Client: The target is a NADAR family protein: MVLQFCDDEEEYGCFSNFSLHSFVLDGKIWSTGEHYYQAQKHTDHAYISESIRNVHAPGEAKKMAHHRNPRPDWEEDKDDVMRKVILAKFTQNTDLTDILLSTGSEVLVEDSPTDAYWGCGPDGDGENKLGRILMEVRSVIGLSQYWGPDILFNYYARDF
The starting minibinder is: MKSLEELKEEIKKAENDKEVKKVLDELVEYTGIPSKKKKKLLKKAKKPKSEIILFFIDPLKNVSEDVDPEGVVKLLFFMM

The predicted pose of the binder on its target:
């Protein structure tokens, strides 16, 4: 059974990187998953990545990140960056933990006609990597309440 | 190749970092990750913790066809 989600959907819009759910990662506060994801493109220029972190809206973060080419190794890292975002966002916001677990075994698909890598793409045959990562996190997150504060603190504070 | 149940018992008995790393090595092997990627990933686990590894064994048993076990193992390594 397939569950499609997008950023304007009321119930599952929280699965989008644009959702307004803050979290701590790399010892810093991030307003949305999009802020973290876009900032990670430019970690070779610290002031640029900090500027992206500090903009108000996720759309501004995306626009600012696109003004420069990402770091040379970005394409190799981007899936792991998204994994870090989703794990941190969903473990630090317990309402999101519950929503993600409530989807059971449904196949999660980002309904994104413009993005064939992260979402379904224009023809519905995209890679859906965001949906796949959400399902990876869903498979482990039910035990996150038992991980303990030391384990979670190290994850949120550690420089990857 | 050892089963996940056998690995679960081995991790409970592990008494030092070497033994924990050996179980972690075998767990990564279970997921079918290519040898080159496996070595790169294992270098990141400088101080593996048996309790974290133990949390991921049951989820790995229950992954559906839509879930990549390599991705689940990467989540494990973020925690270590």
């Amino acid at each position: 059974m397939v569950l499609q989600f997008c950023d304007d959907e009321e119930e599952y819009g929280c699965f989008s990187n644009f959702s307004l759910h803050s979290f701590v990662l790399d010892g810093k506060i991030w307003s949305t998953g999009e802020h973290y994801y876009q900032a990670q493109k430019h970690t070779d220029h610290a002031y640029i990545s900090e500027s992206i972190r500090n903009v108000h809206a996720p759309g501004e973060a995306k626009k600012m990140a696109h003004h420069r080419n990402p770091r040379p190794d970005w394409e190799e890292d981007k899936d792991d960056v998204m994994r870090k975002v989703i794990l941190a966002k969903f473990t630090q916001n317990t309402d999101l933990t519950d929503i993600l677990l409530s989807t059971g075994s449904e196949v999660l698909v980002e309904d994104s006609p413009t993005d064939a890598y992260w979402g379904c793409g224009p023809d519905g045959d995209g890679e859906n990597k965001l949906g796949r990562i959400l399902m990876e996190v869903r498979s482990v997150i039910g035990l996150s309440q038992y991980w303990g504060p030391d384990i979670l603190f190290n994850y949120y504070a550690r420089d990857f | 190749m050892k089963s996940l149940e056998e690995l679960k018992e081995e991790i409970k008995k592990a008494e030092n970092d070497k033994e924990v790393k050996k179980v972690l090595d075998e767990l990564v092997e279970y997921t079918g990750i290519p040898s080159k990627k496996k070595k790169k990933l294992l270098k990141k686990a400088k101080k593996p913790k048996s309790e974290i590894i133990l949390f991921f064994i049951d989820p790995l048993k229950n992954v559906s066809e839509d879930v990549d076990p390599e991705g689940v193992v990467k989540l494990l390594f973020f925690m270590m």

Consultant: Every structure and binding outcome here comes from computational prediction rather than measurement.

Client: The first candidate is F55H. In the binder's fourth helix, F55 rests against target Y146 and W147. What happens?

Consultant: The mutation is predicted to improve binding, making this the current lead. H55 keeps both partners and adds target L143, while binder K49 reaches target I151 and binder I52 reaches target W147. A smaller, more polar ring may let the helix settle more closely.

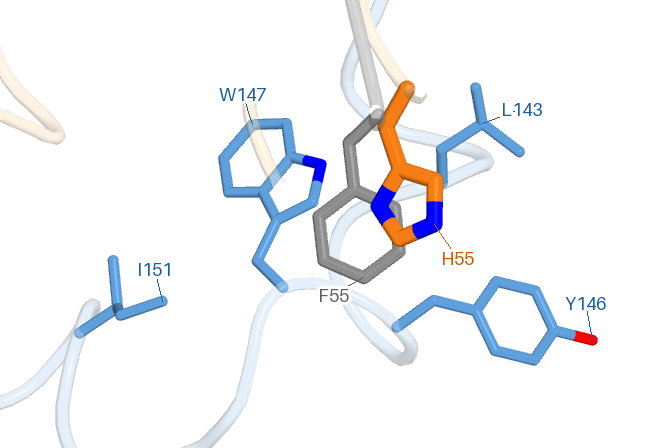
F55H beside target L143, Y146, W147 and I151, with the old side chain gray, the new one orange and target residues blue. Dashes in these pictures mark polar contacts in a single prediction; only those that persist from model to model count as bonds in the text.

Client: And P59V+M79I? P59, in helix four, touches target S139 and V140; M79, in helix five, meets target W147, I151 and Y155.

Consultant: This candidate is expected to be a stronger binder, so both mutations carry forward. V59 adds target L143, while I79 keeps only W147. Replacing proline may steady the helix, but neither mutation can be credited separately.

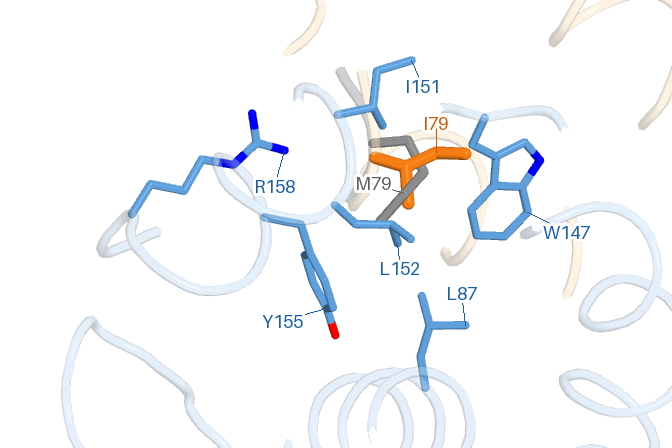
M79I among target residues including W147, I151 and Y155.

Client: What about I52V+F78R? I52, in helix four, touches target W147 and I151. F78, in helix five, nestles among target D80, R83, K84, L87, Y155 and F160, its backbone hydrogen-bonding to R158.

Consultant: It is far less likely to bind, by the model. The binder shifts, V52 has no stable partner, and R78 touches only target K84, a like charge. Lost hydrophobic packing and repulsion probably both contribute.

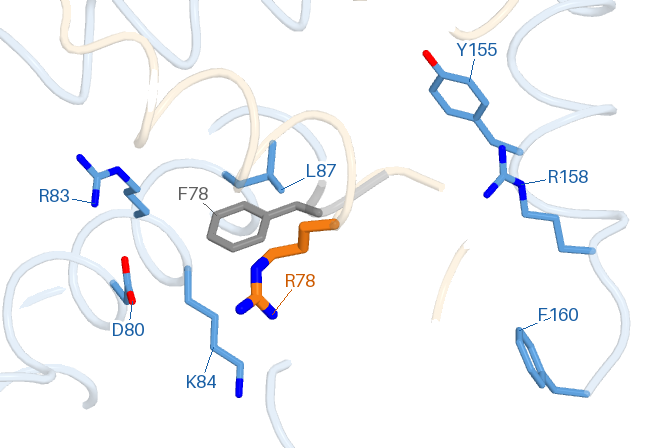
F78R with target residues including K84, L87, Y155 and F160.

Client: How does F56V fare? From helix four, F56 lies against target V140 and W147.

Consultant: It is predicted to impair binding. V56 holds neither contact, and binder V59 loses target V140. Valine seems too short to reach this hydrophobic patch.

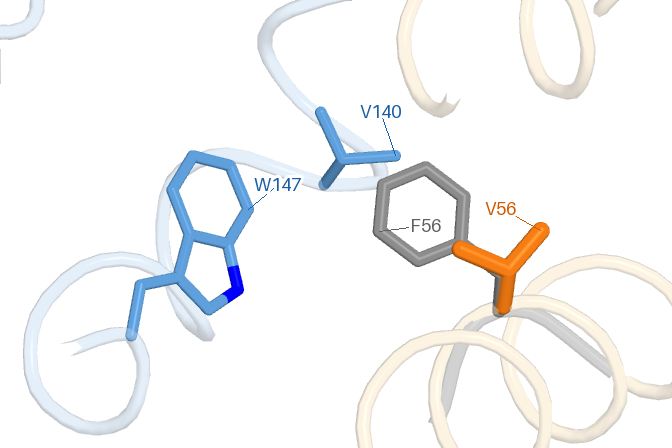
F56V beside target V140 and W147.

Client: And F56W+F77H? That replaces the same ring, along with helix five's F77, whose backbone hydrogen-bonds to target R158.

Consultant: The pair is predicted to be very damaging. The binder moves, and neither new residue engages the target steadily. Tryptophan may be too bulky here, although F77H could share the blame.

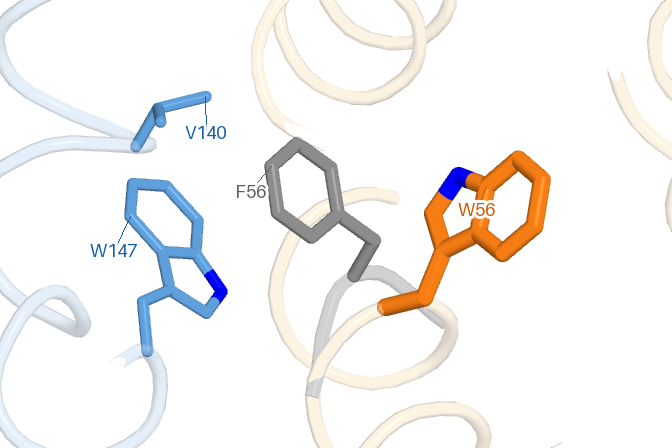
F56W beside target V140 and W147.

Client: What does D68K do? Binder D68 sits in a loop near target E136, another negative charge.

Consultant: It is expected to give a weaker binder. K68 only grazes target R132 and E136, while binder I52 and F56 lose target W147. Those losses may outweigh any relief from repulsion.

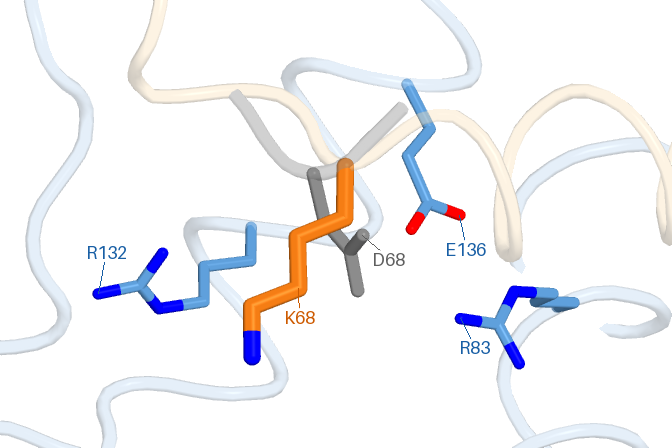
D68K near target R83, R132 and E136.

Client: F56M+F78E replaces the ring on target V140 and W147 and the ring by target K84 and Y155. What follows?

Consultant: Binding is predicted to be severely impaired. M56 finds no lasting contact, and E78 retains just the backbone bond to target R158. Removing both aromatic side chains probably sacrifices too much buried surface.

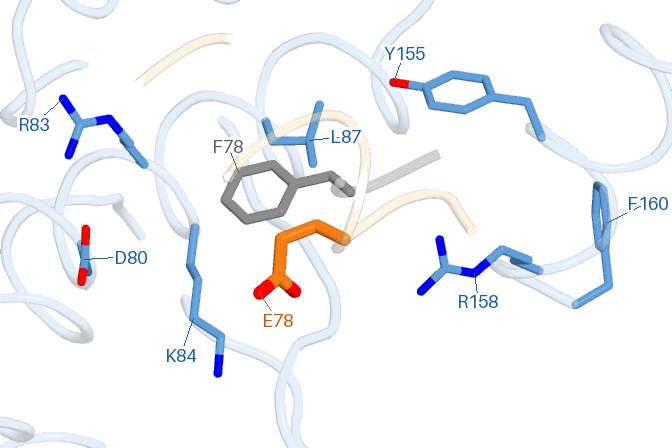
F78E with target residues including K84, Y155 and R158.

Client: What of D66M+F78R? Loop residue D66 touches target M135, and F78 fills the site around target K84 and Y155.

Consultant: By the model, this candidate is much less likely to bind. It cannot be placed reliably on the target, so contacts offer no explanation.

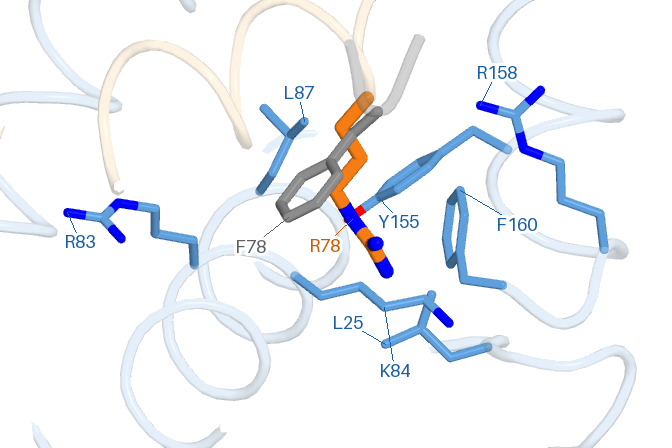
F78R overlaid on the current lead's pose, with target residues including R83, K84 and Y155.

Client: And G71S? In helix five, G71 just brushes target R83 and E136.

Consultant: That is predicted to be highly damaging. S71 hydrogen-bonds to both, but binder K74 loses its packing against target R83, and binder L75 loses target L87. Even a small side chain may wedge the helix away, costing more than the bonds return.

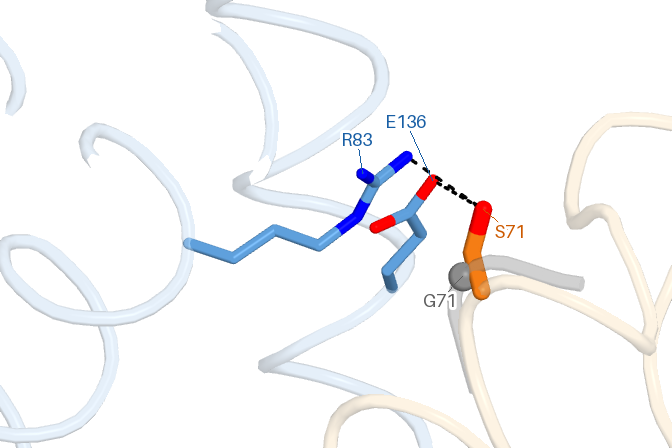
G71S beside target R83 and E136.

Client: How about I52K+F78M? I52 leans on target W147 and I151, while F78's neighbors include target K84, L87, Y155 and F160.

Consultant: A far weaker binder is expected. K52 makes no consistent contact, and M78 keeps only target K84 and L87. Charge probably suits position 52 poorly, and methionine may not replace a broad ring, but their effects are not separated.

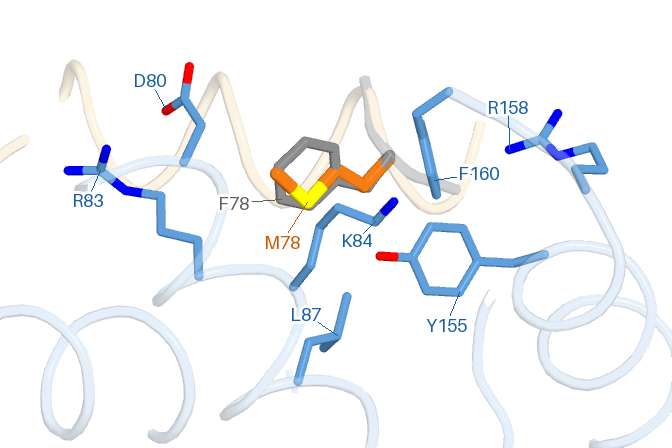
F78M with target residues including K84, L87, Y155 and F160.

Client: What happens with I79S, given that I79 touches target W147?

Consultant: It is predicted to impair binding greatly. The binder repositions, S79 meets target Y155, and binder I52 and F56 both leave target W147. Isoleucine apparently helps hold a hydrophobic cluster together, which small, polar serine cannot do.

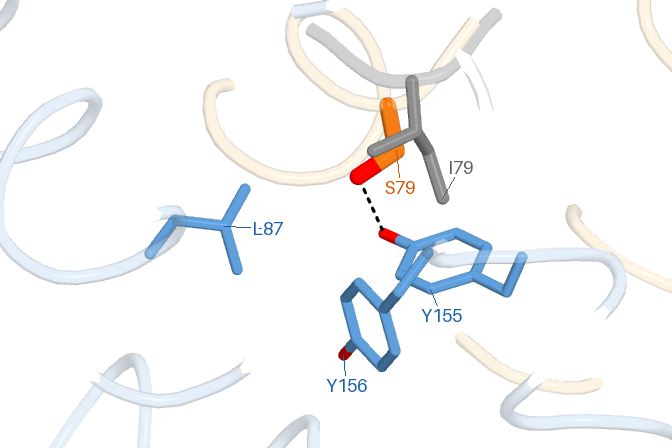
I79S with the old binder overlaid on the new pose, beside target L87, Y155 and Y156.

Client: And F78E alone, removing the ring from its site by target K84, L87 and Y155?

Consultant: The model makes it less likely to bind. E78 touches target K84 and adds a salt bridge to its backbone bond with target R158, apparently too little to replace the ring's packing. The setback is smaller than with F56M+F78E, suggesting that F56M does harm there too.

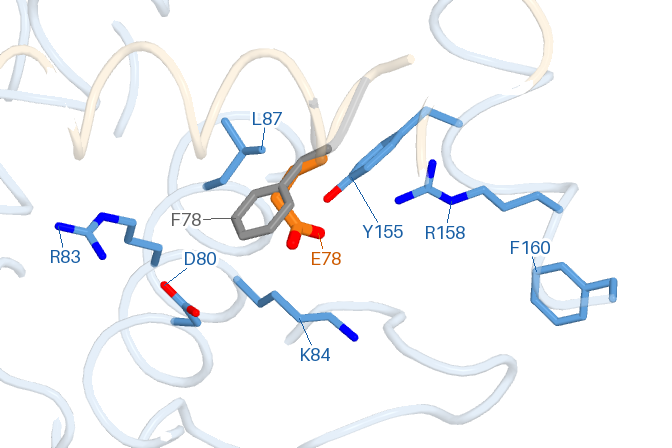
F78E among target residues including K84, L87 and R158.

Client: What about V67A? This loop valine sits against target M135 and E136.

Consultant: The mutation is predicted to be damaging. A67 scarcely reaches either residue, so valine's extra bulk probably helps seat the loop.

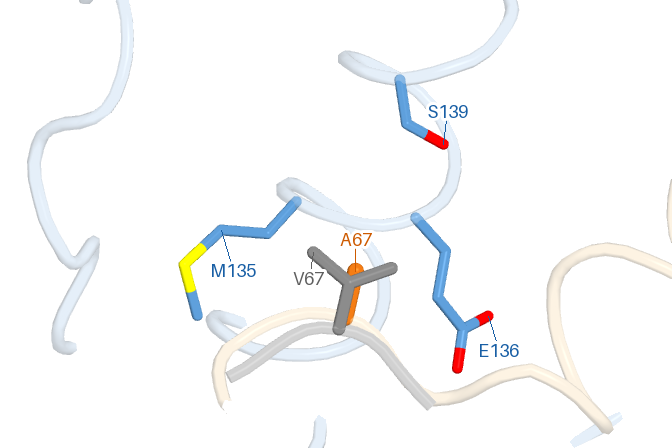
V67A near target M135, E136 and S139.

Client: And G71S+I79A, changing the glycine near target R83 and E136 and the isoleucine on target W147?

Consultant: It is far less likely to bind than the current lead, by the model. No dependable bound arrangement emerges, so there are no contacts to interpret, though the result agrees with those for G71S and I79S.

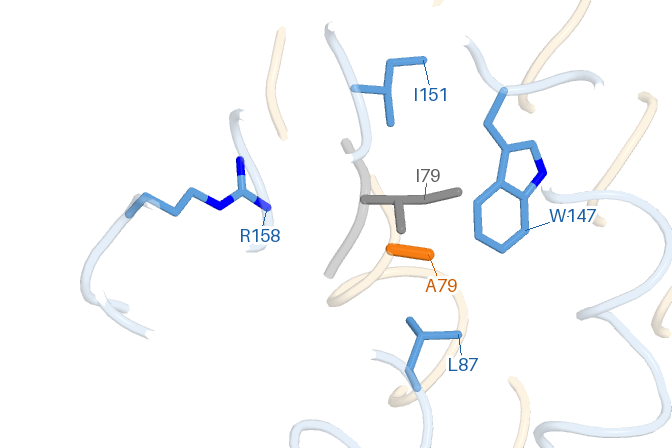
I79A overlaid on the current lead's pose, with target L87, W147, I151 and R158.

Client: How does Y30R+F77L do? Y30, in helix two, has no regular target partner; F77 has its backbone bond to target R158.

Consultant: The pair is predicted to be advantageous, and this becomes the current lead. R30 also lacks a steady partner, and L77 only skims target R158. However, binder K37 gains salt bridges to target D77 and D80 and a hydrogen bond to the backbone of target E76. The benefit may be indirect and cannot be assigned to either mutation.

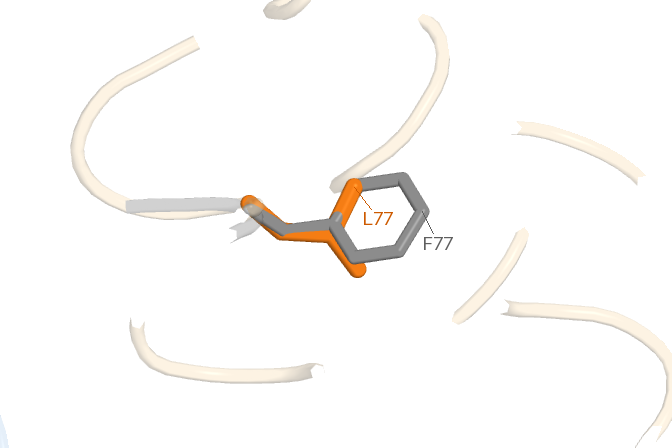
F77L, with no target residue close enough to draw.

Client: And M80F? At the binder's tip, M80 now lightly touches target R158.

Consultant: It is predicted to be tolerated, with essentially no change, so the current lead stays. F80 hydrogen-bonds through its backbone to target R158, while binder I79 loses a contact with target Y155, perhaps an even trade.

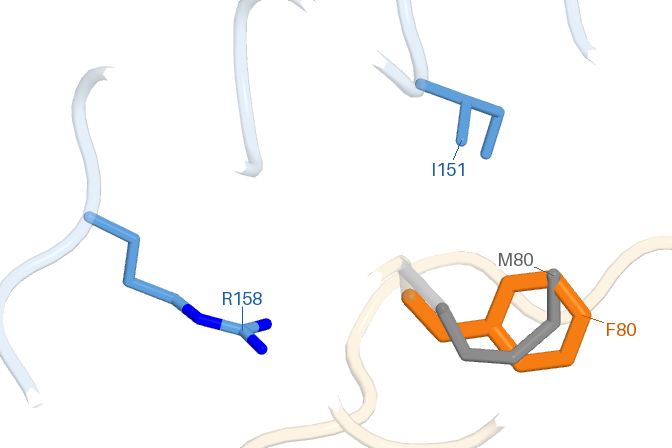
M80F beside target I151 and R158.

Client: Which design is best overall?

Consultant: The one carrying Y30R+F55H+P59V+F77L+M79I, expected to be a far stronger binder than the start: MKSLEELKEEIKKAENDKEVKKVLDELVERTGIPSKKKKKLLKKAKKPKSEIILHFIDVLKNVSEDVDPEGVVKLLLFIM

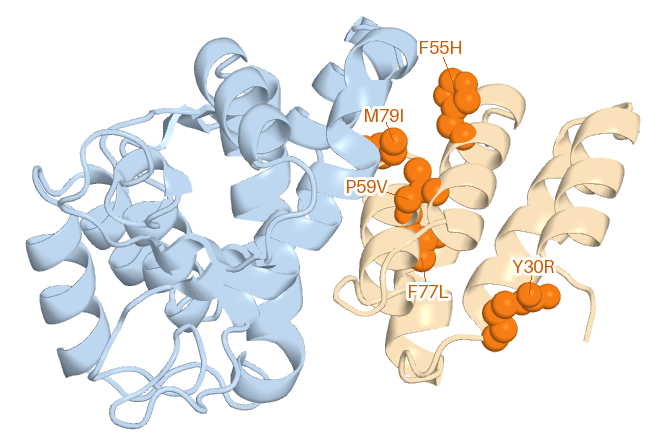
The final complex, with the target pale blue, the binder pale orange and side chains that differ from the start as orange spheres.

Client: What does this target want from a binder?

Consultant: The predictions favor well-fitted hydrophobic side chains: binder I52, F56 and I79 around target W147, binder F78 among target K84, Y155 and F160, and binder V67 against target M135 and E136. Binder L75 also sits in the interface, though no candidate changes it. Histidine is favored at binder position 55, beside target L143, while V59, R30 and L77 have support only as parts of pairs. In the modelled complex, binder K37 pairs with target D77 and D80, and binder K74 with target D80.

The predictions favor keeping binder G71 and D68 over serine and lysine, respectively. They disfavor shrinking the hydrophobic anchors or making them polar, and possibly enlarging F56. In these models, a new hydrogen bond or salt bridge does not make up for losing an anchor's packing.